User: The target is an XRE family transcriptional regulator from Bifidobacterium, possibly one domain of it: MALAIQPDFLAQLRQNRGLSEDAFARACGVSRNRLEELVNGATPTMLEFSNIQLGFNCGDKGIPMIASESSDDVKGEQKLVA

The starting design is a 66-residue minibinder: MSKAERREVKRLLRAALKWFRLKNGGKSGSTSEFVKEFKKVLRESPSPAIRSAKESTIREFLKEVQ

Predicted complex (target, then binder):
């Protein structure tokens, strides 16, 4: 099961800070393209998650995550053992 | 490693633990898996001391934050 950051969370976080999309990507420590992938349901790496959690002081509530059915199994599945 | 660097590692560690528990359905996963992935996070640090942190050092920090 892949996990994605809730898209509403990222949009809300950007808007609450008054940031442009470019400035928000910079604050998250990712490229603009990578930010777009995360909004579209990509699973954040541990580094990306940590940078957002710390950079925006998400506290005990944390970053809300949802289950994602992204197309990663279409491209990422190289070998089916079973 | 400086006092500020140790503080930074602990902050990163707490965030990374949150991520790891989410990936494992709210459960603690293997410490070895966690350490393997966390080393990748530390290797992106601008601090040479943090980038070169050894596994034993990471395990000590884990005990301190848990």
């Amino acid at each position: 099961m892949a996990l994605a950051i809730q898209p509403d969370f990222l949009a809300q976080l950007r808007q609450n800070r008054g940031l442009s999309e470019d400035a928000f990507a910079r604050a998250c420590g990712v490229s603009r393209n990578r930010l777009e992938e995360l909004v579209n349901g990509a699973t954040p790496t541990m580094l990306e998650f940590s940078n957002i959690q710390l950079g925006f002081n998400c506290g005990d509530k944390g970053i809300p995550m949802i289950a994602s059915e992204s197309s990663d199994d279409v491209k990422g599945e190289q070998k089916l053992v079973a | 490693m400086s006092k500020a660097e140790r503080r930074e590692v602990k902050r990163l560690l707490r965030a990374a633990l949150k991520w790891f528990r989410l990936k494992n359905g709210g459960k603690s996963g293997s410490t070895s898996e966690f350490v393997k992935e966390f080393k990748k996070v530390l290797r992106e640090s601008p601090s040479p001391a943090i980038r070169s942190a050894k596994e034993s050092t990471i395990r000590e920090f884990l005990k301190e934050v848990q």

How does it sit on the target?

Advisor: Every structure and binding outcome here comes from computation rather than experiment. Along the binder's first helix, Arg11 and Leu12 touch target Leu54, Ala15 meets target Ser50, Gln53 and Leu54, and Lys18 and Leu22 lie against target Phe49. Binder Trp19 covers target Thr45, Met46 and Phe49 and hydrogen-bonds to the backbone of target Pro44.

Binder Ala16 and the second helix's Phe34, Glu37, Phe38 and Val41 surround target Met46, while binder Val41 and Glu44 touch target Leu47.

User: Would the L12N, L22I variant be preferred over the starting design?

Advisor: These leucines touch target Leu54 and Phe49, respectively. Neither design is predicted to bind better, so the start remains the working design. Asn12 keeps its partner, while Ile22 moves to target Leu3 and Met65, perhaps trading one hydrophobic contact for another.

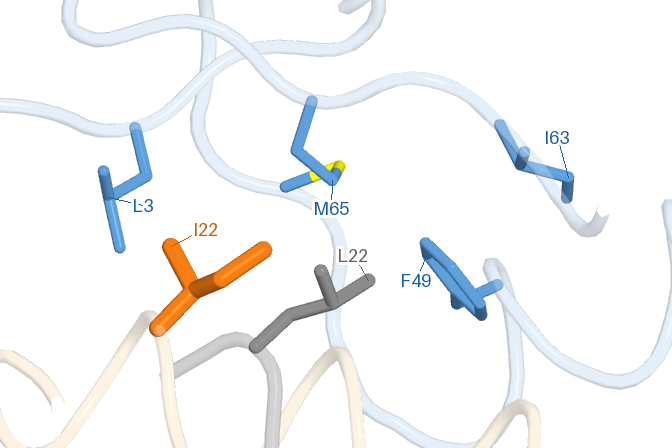
L22I near target Leu3, Phe49 and Met65, with the old side chain gray, the new one orange and target residues blue. The close-ups each come from a single predicted structure, whose polar contacts are dashed; the text counts only contacts that most of the models share.

User: Is L22P with E44L a gain-of-affinity change?

Advisor: Leu22 touches target Phe49, and Glu44 target Leu47. No, predicted affinity is about unchanged, and neither is kept. The binder shifts, with Pro22 making no lasting contact and Leu44 reaching target Leu47, Ser50, Asn51 and Leu54. Gain and loss may cancel.

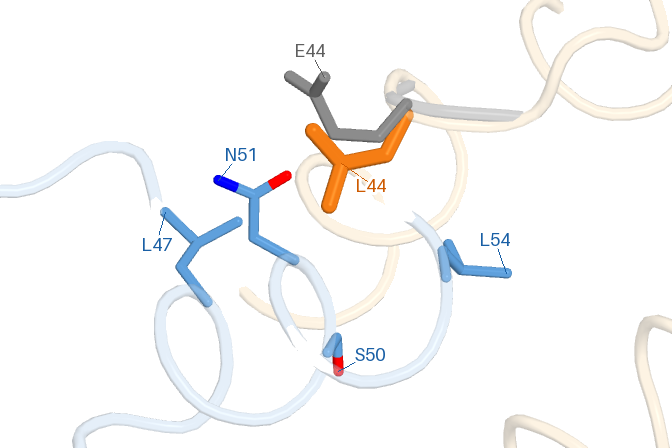
E44L near target Leu47, Ser50, Asn51 and Leu54, with the old binder laid onto the new pose.

User: Is S52Q with E60R expected to enhance or reduce affinity?

Advisor: Binder Ser52 and Glu60, in the third and fourth helices, have no stable target contact. The pair is expected to be enhancing, and this becomes the working design. Neither new residue engages the target, so contacts don't explain the gain.

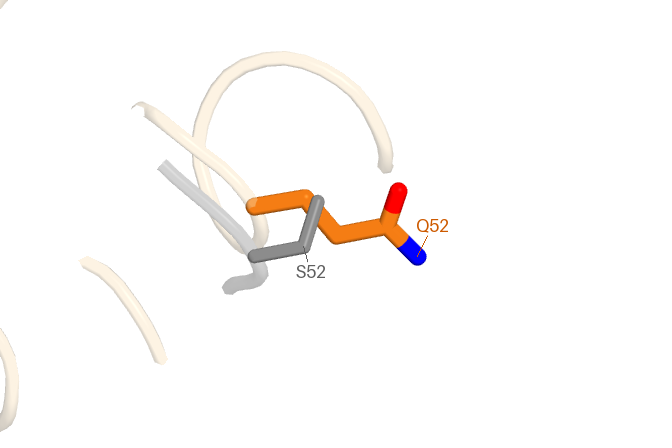
S52Q, with no target residue close enough to draw.

User: How would you classify A15P with K18R: enhancing, reducing or neutral?

Advisor: Ala15 meets target Ser50, Gln53 and Leu54, while Lys18 here touches target Phe49 and Gln53 and hydrogen-bonds to the Asp60 backbone. The prediction is neutral, so neither is kept. Pro15 retains alanine's partners. Arg18 touches target Phe49 and Gly62 and bonds to the backbone of Lys61 and Ile63, possibly an even exchange.

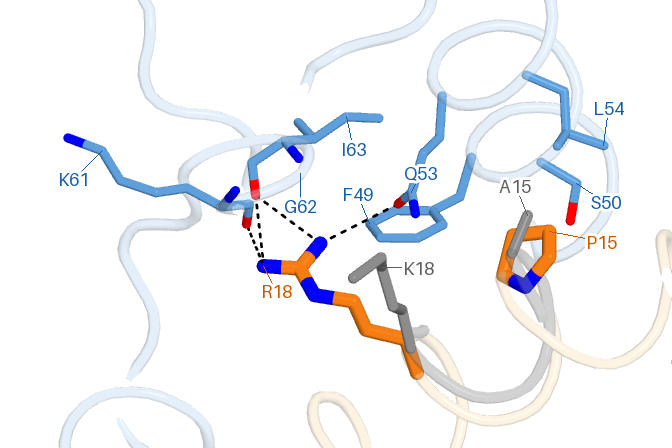
A15P and K18R near target Phe49, Gln53, Lys61 and Ile63.

User: Would E37H with F38Y be preferred over the working design?

Advisor: Both original residues flank target Met46. No, the working design is predicted to bind far better. The variant has no reliable placement. A tyrosine hydroxyl may suit the greasy methionine site poorly, though the histidine could also be responsible.

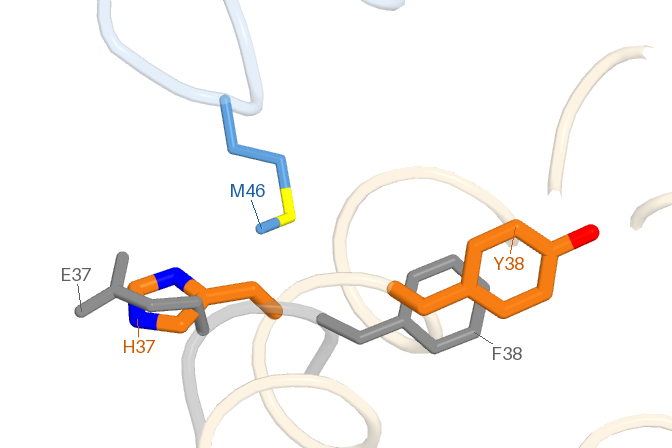
E37H and F38Y beside target Met46.

User: Does R11G with F38R gain affinity?

Advisor: Arg11 touches target Leu54, and Phe38 target Met46. No, it reduces predicted affinity, and the pose is uncertain. Glycine may loosen the first helix, and arginine would put a charge into a hydrophobic site.

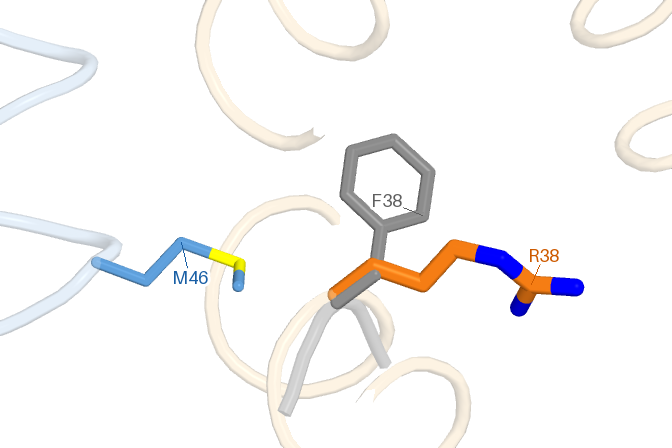
F38R beside target Met46.

User: Should A15P with K23M enhance or reduce affinity?

Advisor: Ala15 meets target Ser50, Gln53 and Leu54, while Lys23, also in the first helix, only grazes target Leu3 and Thr43. The pair is expected to be strongly enhancing, and both enter the working design. Pro15 keeps the same partners, and Met23 settles against target Leu3 and Thr43. An uncharged, flexible chain plausibly suits that patch better, though the mutations aren't separated here.

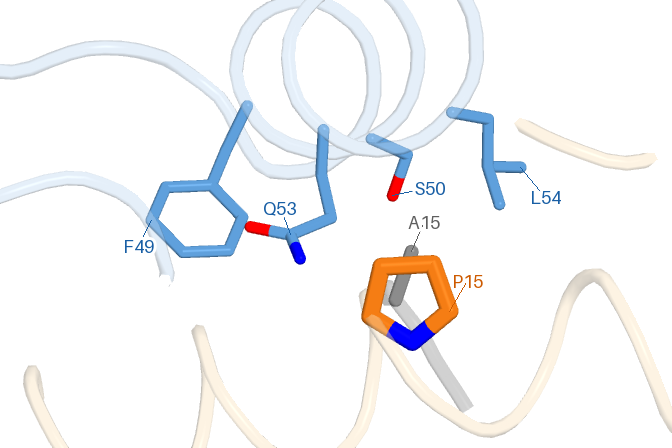
A15P near target Phe49, Ser50, Gln53 and Leu54.

User: Classify K18R with I58V.

Advisor: Lys18 now touches only target Phe49, and binder Ile58, in the fourth helix, has no lasting target contact. It is predicted to be neutral, and neither is kept. Arg18 adds target Gly62 and a hydrogen bond to the Ile63 backbone without evident benefit, while Val58 stays off the interface.

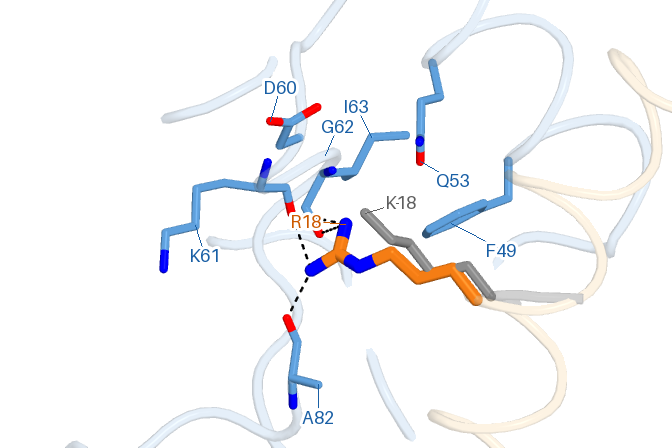
K18R near target Phe49, Gly62 and Ile63.

User: Would A16S with F20L be preferred for engaging the target?

Advisor: Ala16 touches target Met46, while Phe20, on the same helix, makes no stable contact. No, the working design is predicted to bind better. Ser16 keeps its partner and adds a hydrogen bond to target Ser50, and Leu20 remains unengaged, so the contacts leave the loss unexplained.

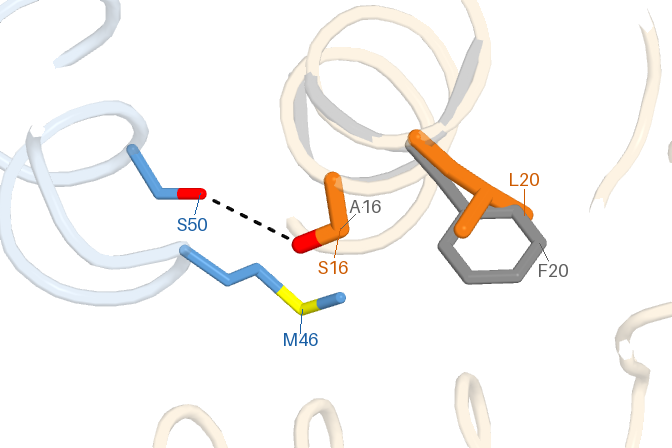
A16S and F20L with target Met46 and Ser50.

User: Is L13I with A16S a gain-of-affinity change?

Advisor: Leu13, in the first helix, has no regular target partner, and Ala16 touches target Met46. No, computed affinity is about the same, so neither is kept. Ile13 gains no contact. Ser16 hydrogen-bonds to target Ser50, which may only repay the cost of taking its hydroxyl out of water.

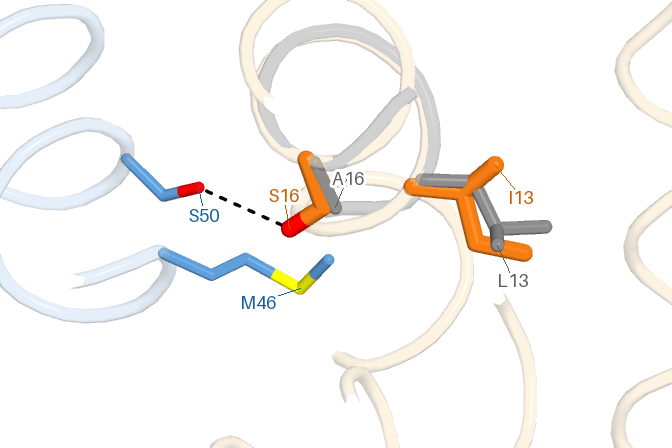
A16S and L13I with target Met46 and Ser50.

User: Is A16S with K18R expected to be enhancing or reducing?

Advisor: Ala16 rests on target Met46, and Lys18 on target Phe49. It is expected to be neither, and the working design stands. Ser16 bonds to target Ser50 and Arg18 to the backbone of target Ile63, so extra hydrogen bonds need not improve a prediction.

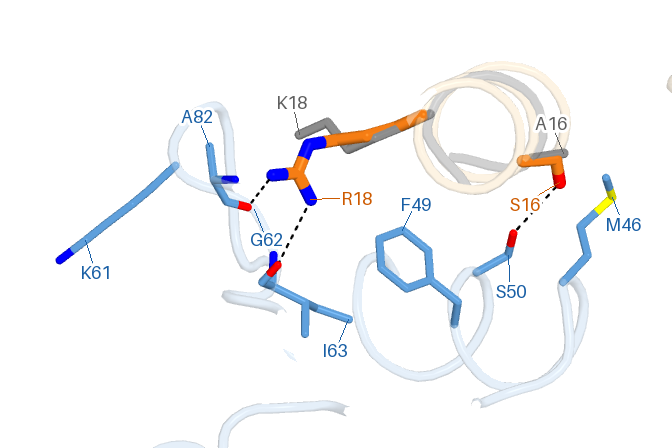
K18R and A16S near target Met46, Phe49, Ser50 and Ile63.

User: How does K18R with F20L classify?

Advisor: Lys18 touches target Phe49, and Phe20 has no consistent partner. It is predicted to be affinity-reducing and is dropped. Arg18 again reaches target Gly62 and Ile63, and Leu20 gains nothing. F20L is the likelier cause, since both its companion mutations also appear in neutral variants. Phe20 may support the binder's own fold.

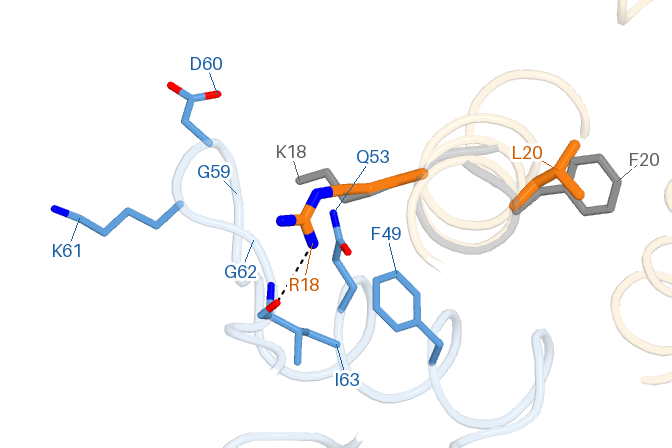
K18R and F20L with target Phe49, Gly62 and Ile63.

User: Would P15A with R60E be preferred over the working design?

Advisor: Pro15 meets target Ser50, Gln53 and Leu54, and binder Arg60 is off the interface. Yes, it is predicted to bind better, and both reversions are carried forward. Ala15 keeps those partners and Glu60 has none, while binder Leu12 regains target Leu54 and Lys18 regains target Gln53. Alanine may allow a more regular helix, though R60E could contribute.

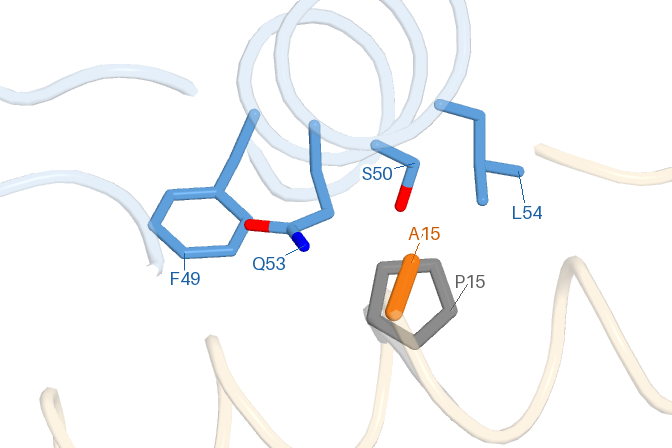
P15A near target Phe49, Ser50, Gln53 and Leu54.

User: Does A16R with E44T gain affinity?

Advisor: Ala16 touches target Met46, and Glu44 target Leu47. No, predicted affinity falls sharply, and no dependable pose emerges. Arginine is probably too large for the space beside target Met46, although the threonine may also matter.

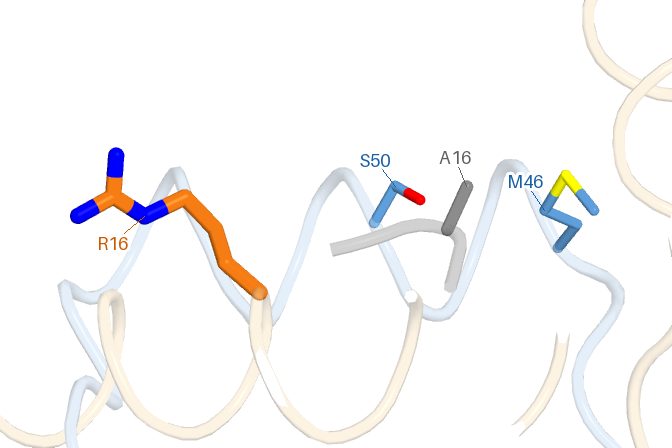
A16R near target Met46 and Ser50, with the variant laid onto the earlier design's pose.

User: Should K18R with L22Y enhance or reduce affinity?

Advisor: Both original residues touch target Phe49, and Lys18 also meets target Gln53. The pair is expected to be strongly reducing. Both keep target Phe49, Arg18 trades target Gln53 for Gly62, and Tyr22 adds target Met65, Ala82 and a hydrogen bond to the Ile63 backbone. These contacts don't explain the loss, though two larger side chains might crowd each other.

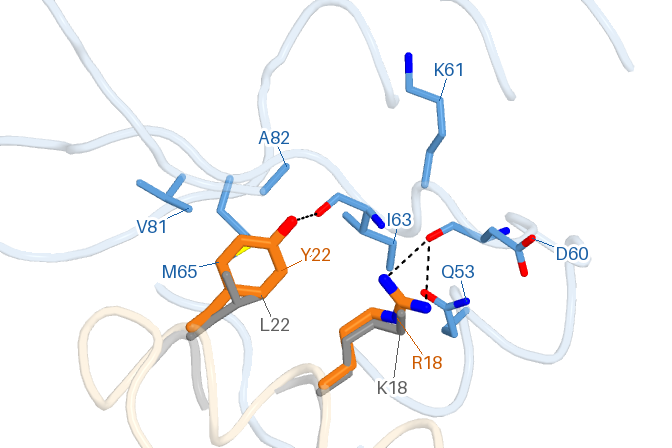
L22Y and K18R near target Gln53, Ile63, Met65 and Ala82.

User: Classify A16F with F34H.

Advisor: Ala16 and Phe34 both border target Met46. The variant is predicted to be strongly affinity-reducing, with no trustworthy pose. Phenylalanine may overfill alanine's space, while histidine makes the site more polar.

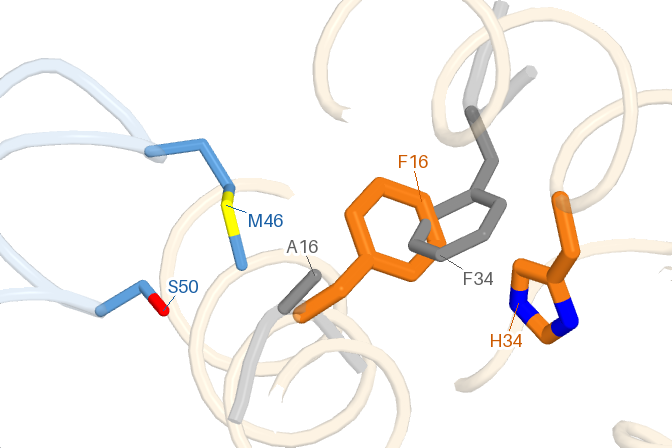
A16F and F34H near target Met46 and Ser50.

User: Would A15N with A16K be preferred?

Advisor: Ala15 faces target Ser50, Gln53 and Leu54, and Ala16 target Met46. No, the working design is predicted to bind far better. The variant cannot be placed with confidence. Longer polar side chains probably hold the first helix away from the target.

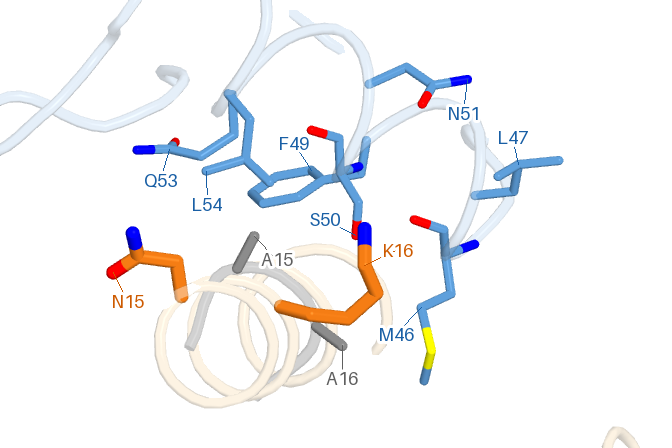
A15N and A16K near target Met46, Ser50 and Leu54, with the variant laid onto the earlier design's pose.

User: Is K18V with E44R a gain-of-affinity change?

Advisor: Lys18 touches target Phe49 and Gln53, and Glu44 target Leu47. No, it greatly reduces modelled affinity. Val18 keeps target Phe49 and Arg44 keeps target Leu47, but binder positions 15 and 18 both lose target Gln53. Short, branched valine may lack reach and suit a helix poorly, and the charge reversal could also hurt.

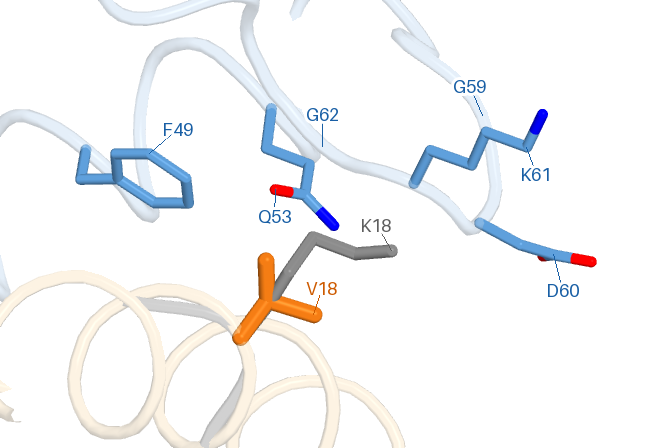
K18V near target Phe49, Gln53 and Asp60.

User: Is R11Y with W19V expected to be enhancing or reducing?

Advisor: Arg11 now just brushes target Leu54, while Trp19 covers target Thr45, Met46 and Phe49 and bonds to the Pro44 backbone. It is expected to be strongly reducing, with the pose unresolved. The likely reason is that valine supplies neither tryptophan's broad ring nor its side-chain hydrogen bond, though R11Y may share the blame.

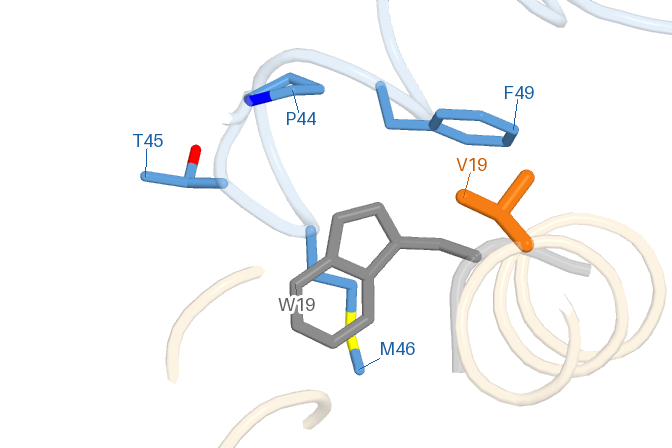
W19V near target Pro44, Thr45, Met46 and Phe49, with the variant laid onto the earlier design's pose.

User: Which design is best overall?

Advisor: It is the starting design plus K23M and S52Q, which has a confidently modelled interface and is predicted to bind far better than the start: MSKAERREVKRLLRAALKWFRLMNGGKSGSTSEFVKEFKKVLRESPSPAIRQAKESTIREFLKEVQ

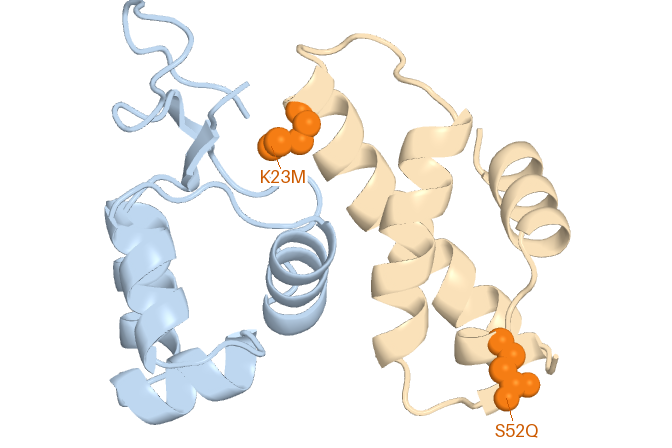
The final complex, with the target pale blue, the binder pale orange, and binder Met23 and Gln52 as orange spheres.

User: What does this target want from a binder?

Advisor: The predictions favor a largely hydrophobic enclosure for target Met46, built from binder Ala16, Trp19, Phe34, Glu37, Phe38 and Val41, with Trp19 also bonding to the target backbone. On the binder's first helix, they favor alanine at 15, a small residue at 16, long lysine or arginine at 18 against target Phe49, and methionine at 23 against target Leu3 and Thr43. Binder Phe20 and Gln52 seem worth keeping despite lacking direct contacts.

Because mutations come in pairs, each preference is an inference. The predictions argue against bulk at binder position 16, polar replacements at 34 and 38, valine at 18 or 19, and tyrosine at 22. Added hydrogen bonds bring no evident gain, so close nonpolar fit looks like the better priority.